Interviewer: Which surface does this nanobody cover on its target, a GAF domain-containing protein from Halobacteriales?

Target sequence: MGPVAYRDQIYEIFADPNTEFETQIKQALDLGTEYLNLSVGFFTRITDGTQKILHATGDHPLIQPGESCPLDEAYCRRTIAIDSQLAIEDAHASTEIPDTAIETFGLGAYIGAKVIVGGEVYGTACFADTEPREDPFVDAERFFVELIADSVGKPSNGGATNENSHSTKSG

Starting nanobody: QVQLQESGGGLVQAGGSLRLSCAASGNSIGTISMGWYRQAPGKEREFVAAITRSGRTKYADSVKGRFTISRDNAKNTVYLQMNSLKPEDTAVYYCASISKKYWGQGTQVTVSS

Structure prediction before any mutation:
């Protein structure tokens, strides 16, 4: 399945009026782990310096729904600080991920994008593996993750806070 | 590099207790998250417990309330206190870093009925 087909499936997932938003998120995470060949997918809520896992796929013991940590221990701290996706093939070879986050979660590969709801940072959509990635993340993969993050930031049954969460900025 | 060595396994009757130790040598493990895993004969290795660098803990549902993970950073050691043991707890227990980069050799726990 090619990159266009994966992108089309994300649009189909989030466009389905008969599927609850929580289920749409879980389906997107499962699809992303398949496409990116990574073992973990997760969505976070970030408030008051704390990262909370809202949804997750995979078996990482510290990345499961309901788990939380200080943002200073999170890979996503860097992700919410930039305007594009963060893609790290090997965290041990990168200067963008703090040692405390690597020591806490032990992820080698990480790719994430911030989720904006109502013009404010809500959290992140992320995929990861304890093993580093041998090949660089390509543009199609980066944009796929950004598409998921944008789709989660869309209006849901949660009301106006999802309004116009999409940016016109390419990226 | 880190080398991990488990100890404290053995034979125990159902309802009994054991305390496993995981001593690290080489670099300190006090700044990384650590876990315990187990593998029964013919089964896949499964998660038992984890402790983060800050002391937060996570347990598999099958052991919650019976097992306690802890760490002593001065001794560069992680512990698993196992209480109210059941025959289904019989397995080789492995200590590992959360990244799964470092693994111990395992210690056998056998719980007789």

Designer: Nothing here is measured: every structure and every effect on binding is a model's prediction. Numbering runs sequentially along each chain, without an antibody scheme. The covered surface joins the target's loop at P61 and L62, an acidic stretch from E67 to E73, and a helix carrying E103, T104 and F105.

From the binder's CDR1, I32 rests on E103, while S33 hydrogen-bonds to the backbone of E103 and T104. In CDR2, R53, R56 and K58 form salt bridges with E103, E73 and E67 respectively. In CDR3, I98 lies against P61, L62 and F105, and S99 against G106. Framework F47 also meets P61. Each mutant is compared with the reference, the best design so far.

Interviewer: Do T52V, S54N and K101P together tend to improve or spoil binding?

Designer: They spoil predicted binding badly, leaving no reliable placement on the target. In the reference, the binder's T52 rests on the target's L62, S54 grazes E73, and K101 has no steady partner. Proline could distort CDR3, but the mutations can't be judged separately.

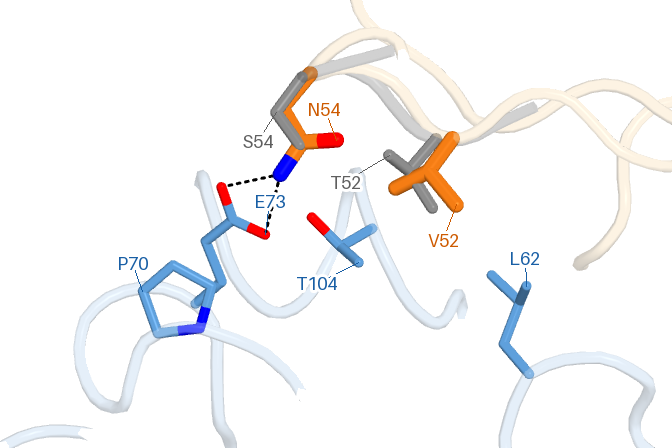
T52V and S54N near L62, P70, E73 and T104, with old side chains gray, new ones orange and target residues blue. Only one of the repeated predictions is pictured each time, with dashes for its possible hydrogen bonds; the text counts only contacts that most of the models share.

Interviewer: Do K58V and S99Y weaken or strengthen binding?

Designer: They weaken it greatly in the model, which finds no convincing complex. Valine can't replace K58's salt bridge with the target's E67, and tyrosine may be too bulky where S99 meets G106. Either could be responsible.

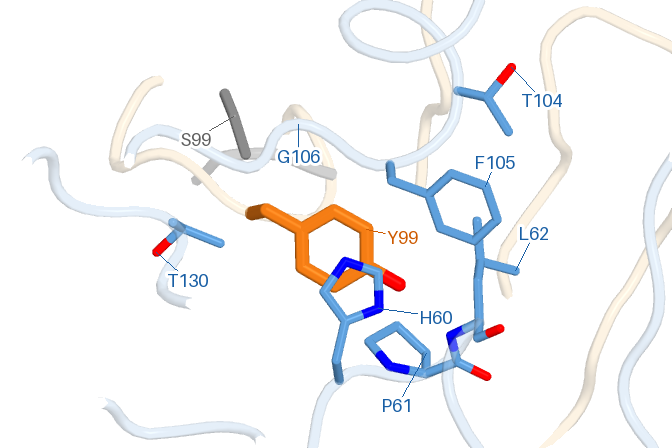
S99Y laid onto the reference pose, near the target's F105, G106 and T130.

Interviewer: Is K101R expected to be affinity-enhancing or affinity-reducing?

Designer: Expected to be neither. The CDR3 lysine has no steady contact, and the arginine keeps its charge while only brushing the target's H92. The reference stays.

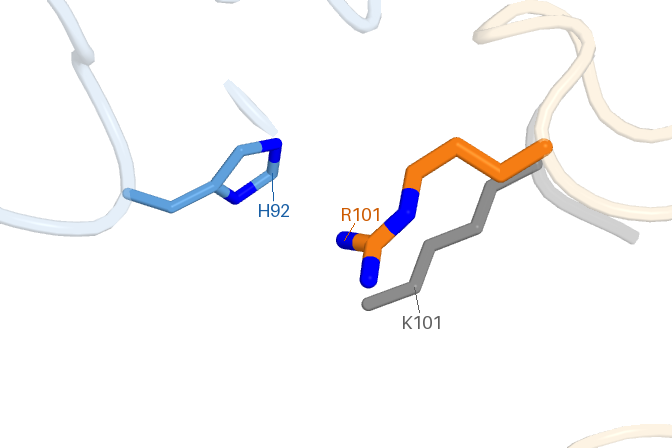
K101R beside the target's H92.

Interviewer: Tell me whether I32V with S99R tends to improve or spoil binding.

Designer: The pair spoils it severely in the prediction, and the pose becomes uncertain. Valine shortens the side chain resting on the target's E103, while arginine puts a long, charged group by G106. This mutant can't separate those effects.

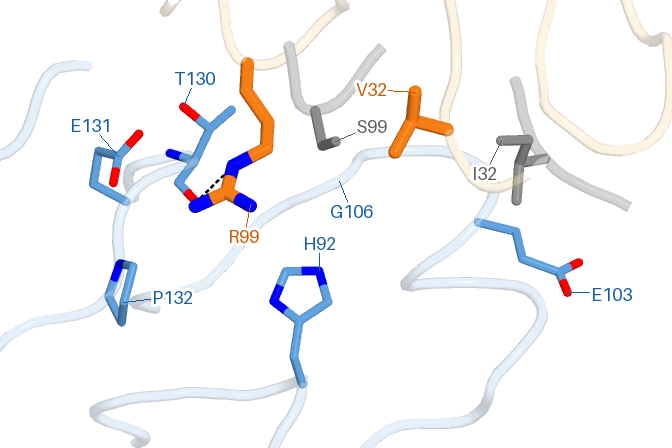
S99R and I32V near the target's H92, E103, G106 and T130.

Interviewer: Do T31K, I32H and I98L weaken or strengthen it?

Designer: They weaken predicted binding. K31 settles against the target's E103, which threonine only grazes, but H32 largely gives up isoleucine's contact there. L98 keeps P61 and L62 and loses F105. The binder's A50 and K58 gain contact with P61, apparently without compensating, though no single mutation can be blamed.

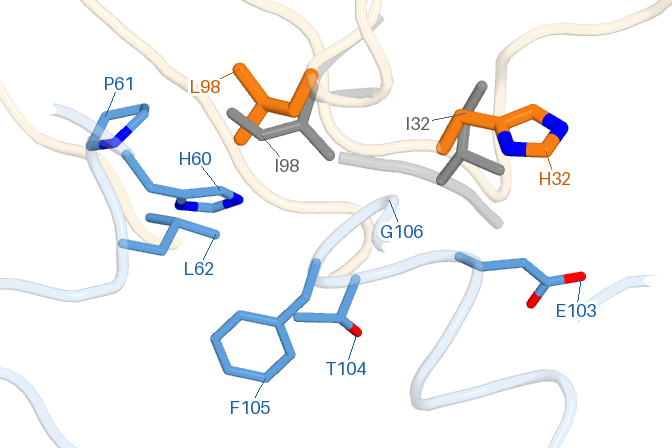
I98L and I32H near the target's P61, L62, E103 and F105.

Interviewer: Is T52A expected to enhance or reduce affinity?

Designer: Neither, by the prediction. Alanine still rests on the target's L62, so threonine's extra atoms seem dispensable. The binder's R56 loses its salt bridge with E73 at no evident net cost. The reference is unchanged.

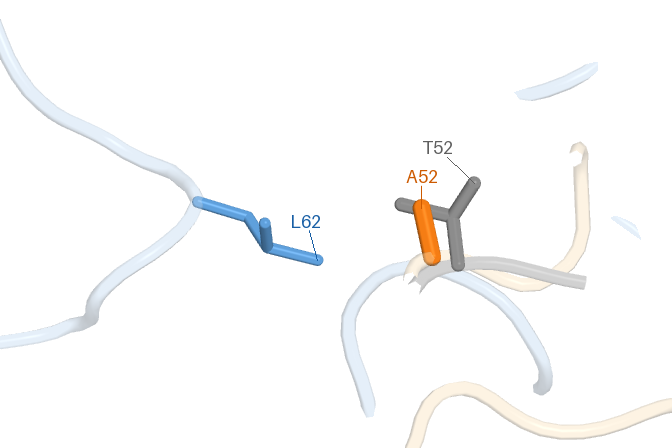
T52A beside the target's L62.

Interviewer: Does combining T31N, T52A and K101R tend to improve or spoil binding?

Designer: It improves predicted binding, and this mutant becomes the reference. R101 now lies against the target's H92 and hydrogen-bonds to it. N31 grazes E103 as threonine does, and A52 stays on L62. The binder's A50 gains P61, and R56 switches its salt bridge from E73 to E67. T52A and K101R each make little difference alone, so the gain may come from T31N or from the combination.

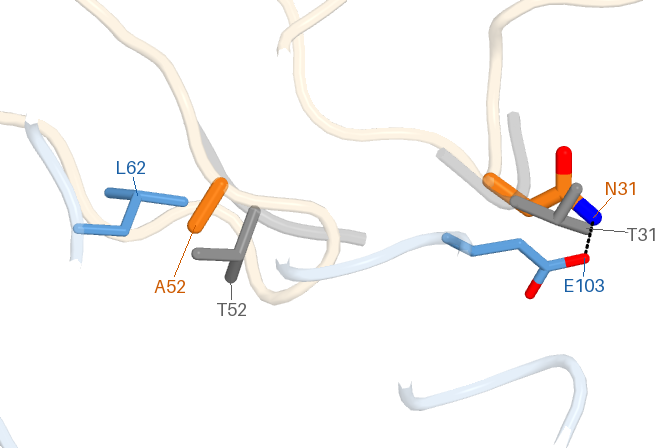
T52A and T31N near the target's L62 and E103.

Interviewer: Does R53V weaken or strengthen binding?

Designer: It weakens it sharply in the model. In the reference, this CDR2 arginine bridges to the target's E73 and E103 and lies along T100 and T104. Valine, short and uncharged, merely skims E103 and T104. The binder's I98 also loses P61, L62 and F105, suggesting that R53 helps seat the whole interface.

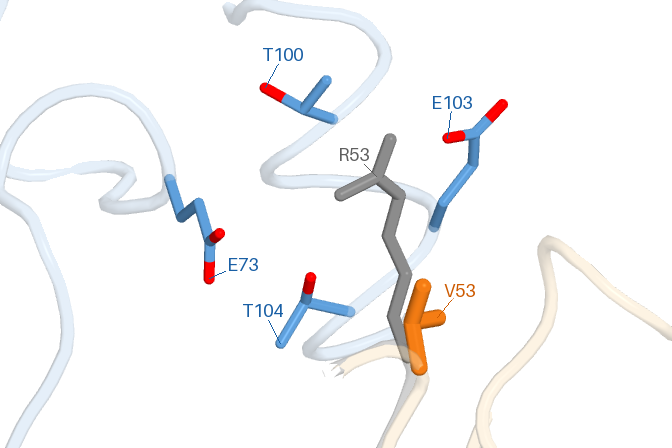
R53V among the target's E73, T100, E103 and T104.

Interviewer: Are S28T and G55D expected to be affinity-enhancing or affinity-reducing?

Designer: Expected to be enhancing, and both go into the reference. Neither position, in CDR1 and CDR2 respectively, steadily touches the target before or after, so the contacts don't explain the gain.

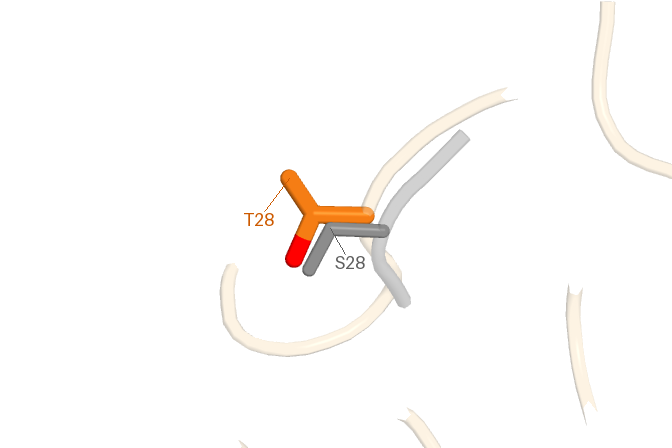
S28T, with no target residue close enough to be drawn.

Interviewer: Does S99R by itself tend to improve or spoil binding?

Designer: It spoils predicted binding badly, with no dependable pose. Serine fits against the target's G106, and glycine's lack of a side chain lets a partner come close to the backbone. Arginine probably has no room. That could also account for the earlier result with I32V.

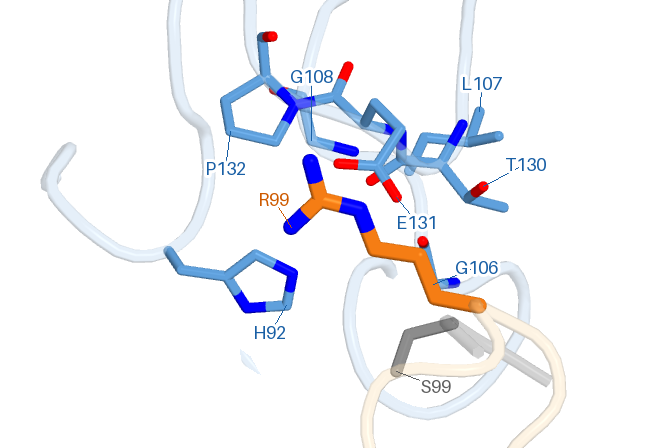
S99R laid onto the reference pose, near the target's H92, G106 and T130.

Interviewer: Does A50F weaken or strengthen it?

Designer: It weakens it greatly in the prediction, and the binder has no clear placement. Alanine's methyl, at the start of CDR2, touches the target's P61. Aromatic rings often stack well on proline, but this gap may be too tight for one.

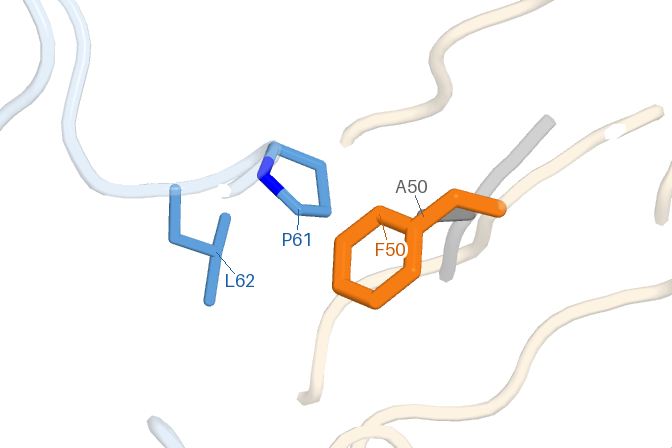
A50F near the target's P61 and L62.

Interviewer: Is I98T expected to enhance or reduce affinity?

Designer: Expected to reduce it greatly, with no trustworthy complex. The reference's I98 nestles among the target's H60, P61, L62 and F105. Threonine is similarly branched but smaller and polar, probably a poor match for that largely hydrophobic patch.

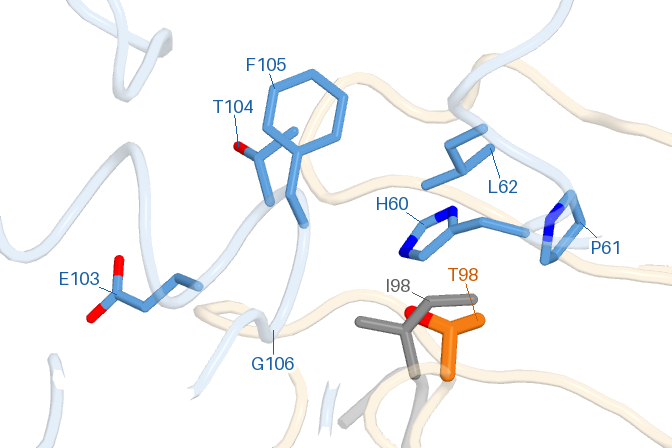
I98T laid onto the reference pose, near the target's H60, P61, L62 and F105.

Interviewer: Tell me whether A50I, K58R and S99P tend to improve or spoil binding.

Designer: Together they spoil it severely in the model, which can't settle on a pose. Isoleucine adds bulk by the target's P61, arginine keeps the charge facing E67 but changes its shape, and proline constrains the backbone by G106. Their individual effects are unresolved.

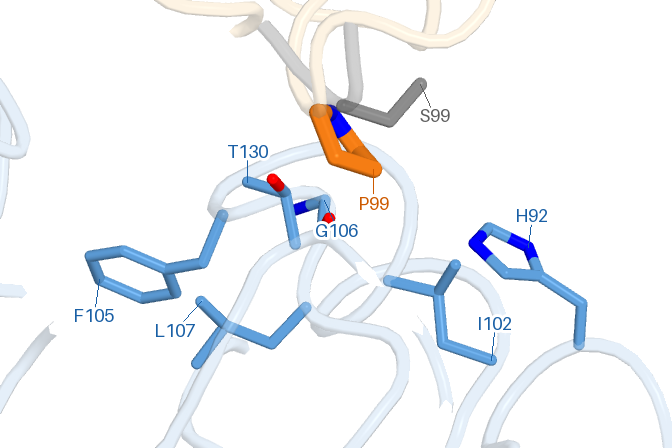
S99P laid onto the reference pose, near the target's H92, F105 and G106.

Interviewer: Does I98F weaken or strengthen binding?

Designer: It weakens predicted binding sharply, again without a credible pose. Phenylalanine is hydrophobic, but its broad ring may not fit where isoleucine meets the target's H60, P61, L62 and F105. Alongside the threonine and leucine mutants, this suggests that shape matters as well as hydrophobicity.

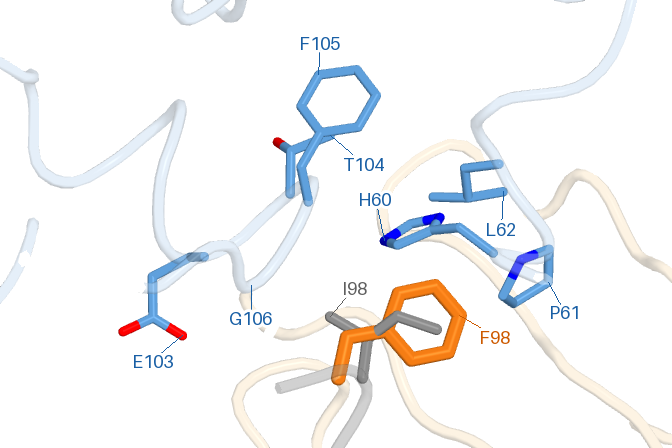
I98F near the target's H60, P61, L62 and F105.

Interviewer: Is S54M expected to be affinity-enhancing or affinity-reducing?

Designer: Expected to be enhancing, so it joins the reference. Neither serine nor methionine steadily touches the target here. Nearby in CDR2, R53 now leans on the target's E73 instead of E103, keeping its E103 salt bridge, and R56 regains its bridge to E73. A50 and A52 lose P61 and L62. The benefit may be indirect, through a shift of the loop.

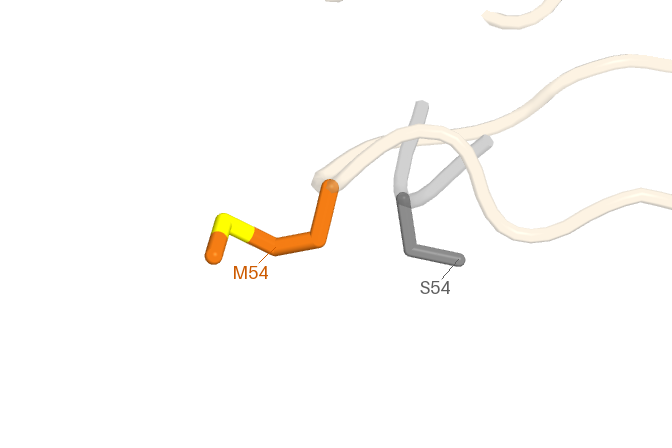
S54M, with no target residue close enough to be drawn.

Interviewer: Does R101P tend to improve or spoil binding?

Designer: It spoils predicted binding badly. Proline loses arginine's hydrogen bond and packing with the target's H92. The binder's I32 also comes off E103, and I98 off L62 and F105. Since the starting lysine holds a pose without a steady contact, I suspect proline also distorts CDR3.

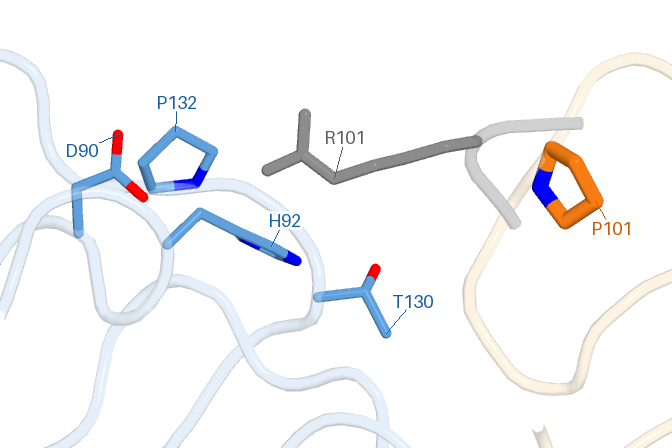
R101P near the target's D90, H92, T130 and P132.

Interviewer: Does S33R weaken or strengthen it?

Designer: It weakens it greatly in the model, and no firm pose remains. The binder's S33 sits against the target's T104 and hydrogen-bonds to the backbone of E103 and T104. Arginine might seem suited to an acidic neighborhood, but its bulk probably prevents that close approach.

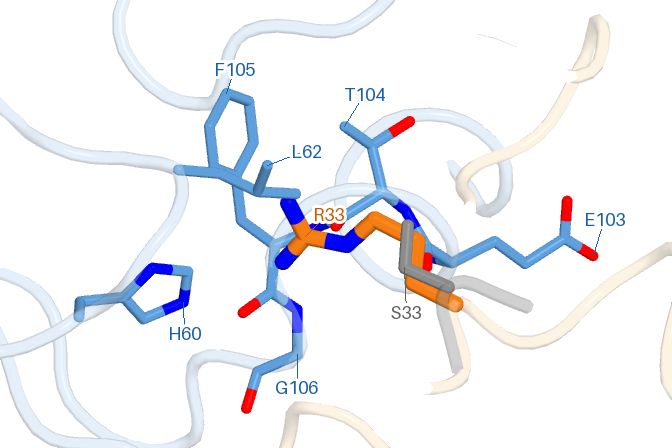
S33R laid onto the reference pose, near the target's E103, T104 and F105.

Interviewer: Are I32Y, K58L and I98T expected to enhance or reduce affinity?

Designer: Expected to reduce it greatly, with the placement left uncertain. Tyrosine adds bulk at the target's E103, leucine removes the charge that pairs with E67, and threonine puts a hydroxyl in the hydrophobic patch. I98T alone is already very damaging in the predictions, so we learn little about the other two.

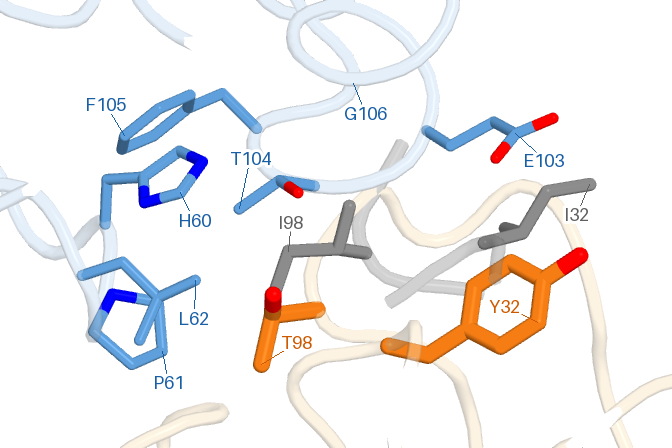
I98T and I32Y near the target's P61, L62, E103 and F105.

Interviewer: Which design comes out best overall?

Designer: The reference carrying S28T, T31N, T52A, S54M, G55D and K101R. Its predicted binding is far better than the starting design's, and its interface is modelled with confidence.

Final sequence: QVQLQESGGGLVQAGGSLRLSCAASGNTIGNISMGWYRQAPGKEREFVAAIARMDRTKYADSVKGRFTISRDNAKNTVYLQMNSLKPEDTAVYYCASISKRYWGQGTQVTVSS

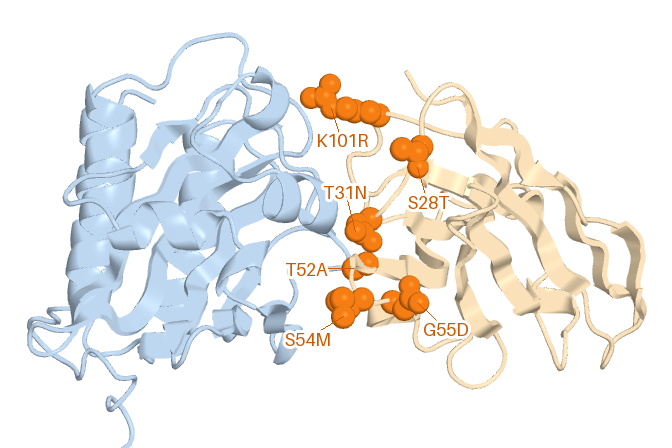
The whole final complex, with the target pale blue, the binder pale orange and side chains that differ from the start as orange spheres.

Interviewer: What does this target want from a binder?

Designer: The predictions favor positive side chains facing its glutamates: the binder's R53 at E103 and E73, R56 at E73, and K58 at E67. The evidence is strongest for R53, since K58 only changes alongside other mutations and R56 never changes. They favor isoleucine at binder position 98, against the target's H60, P61, L62 and F105, and small residues at 33, 50 and 99, where space appears tight. The binder's I32 on E103, F47 on P61 and R101 on H92 complete the interface, while position 52 accepts threonine or alanine.

They disfavor bulk at those tight positions, threonine or phenylalanine at 98, a short uncharged residue at 53, and proline at 101. The predicted gains come with the central contacts preserved and changes made around them, some at positions with no steady hold on the target.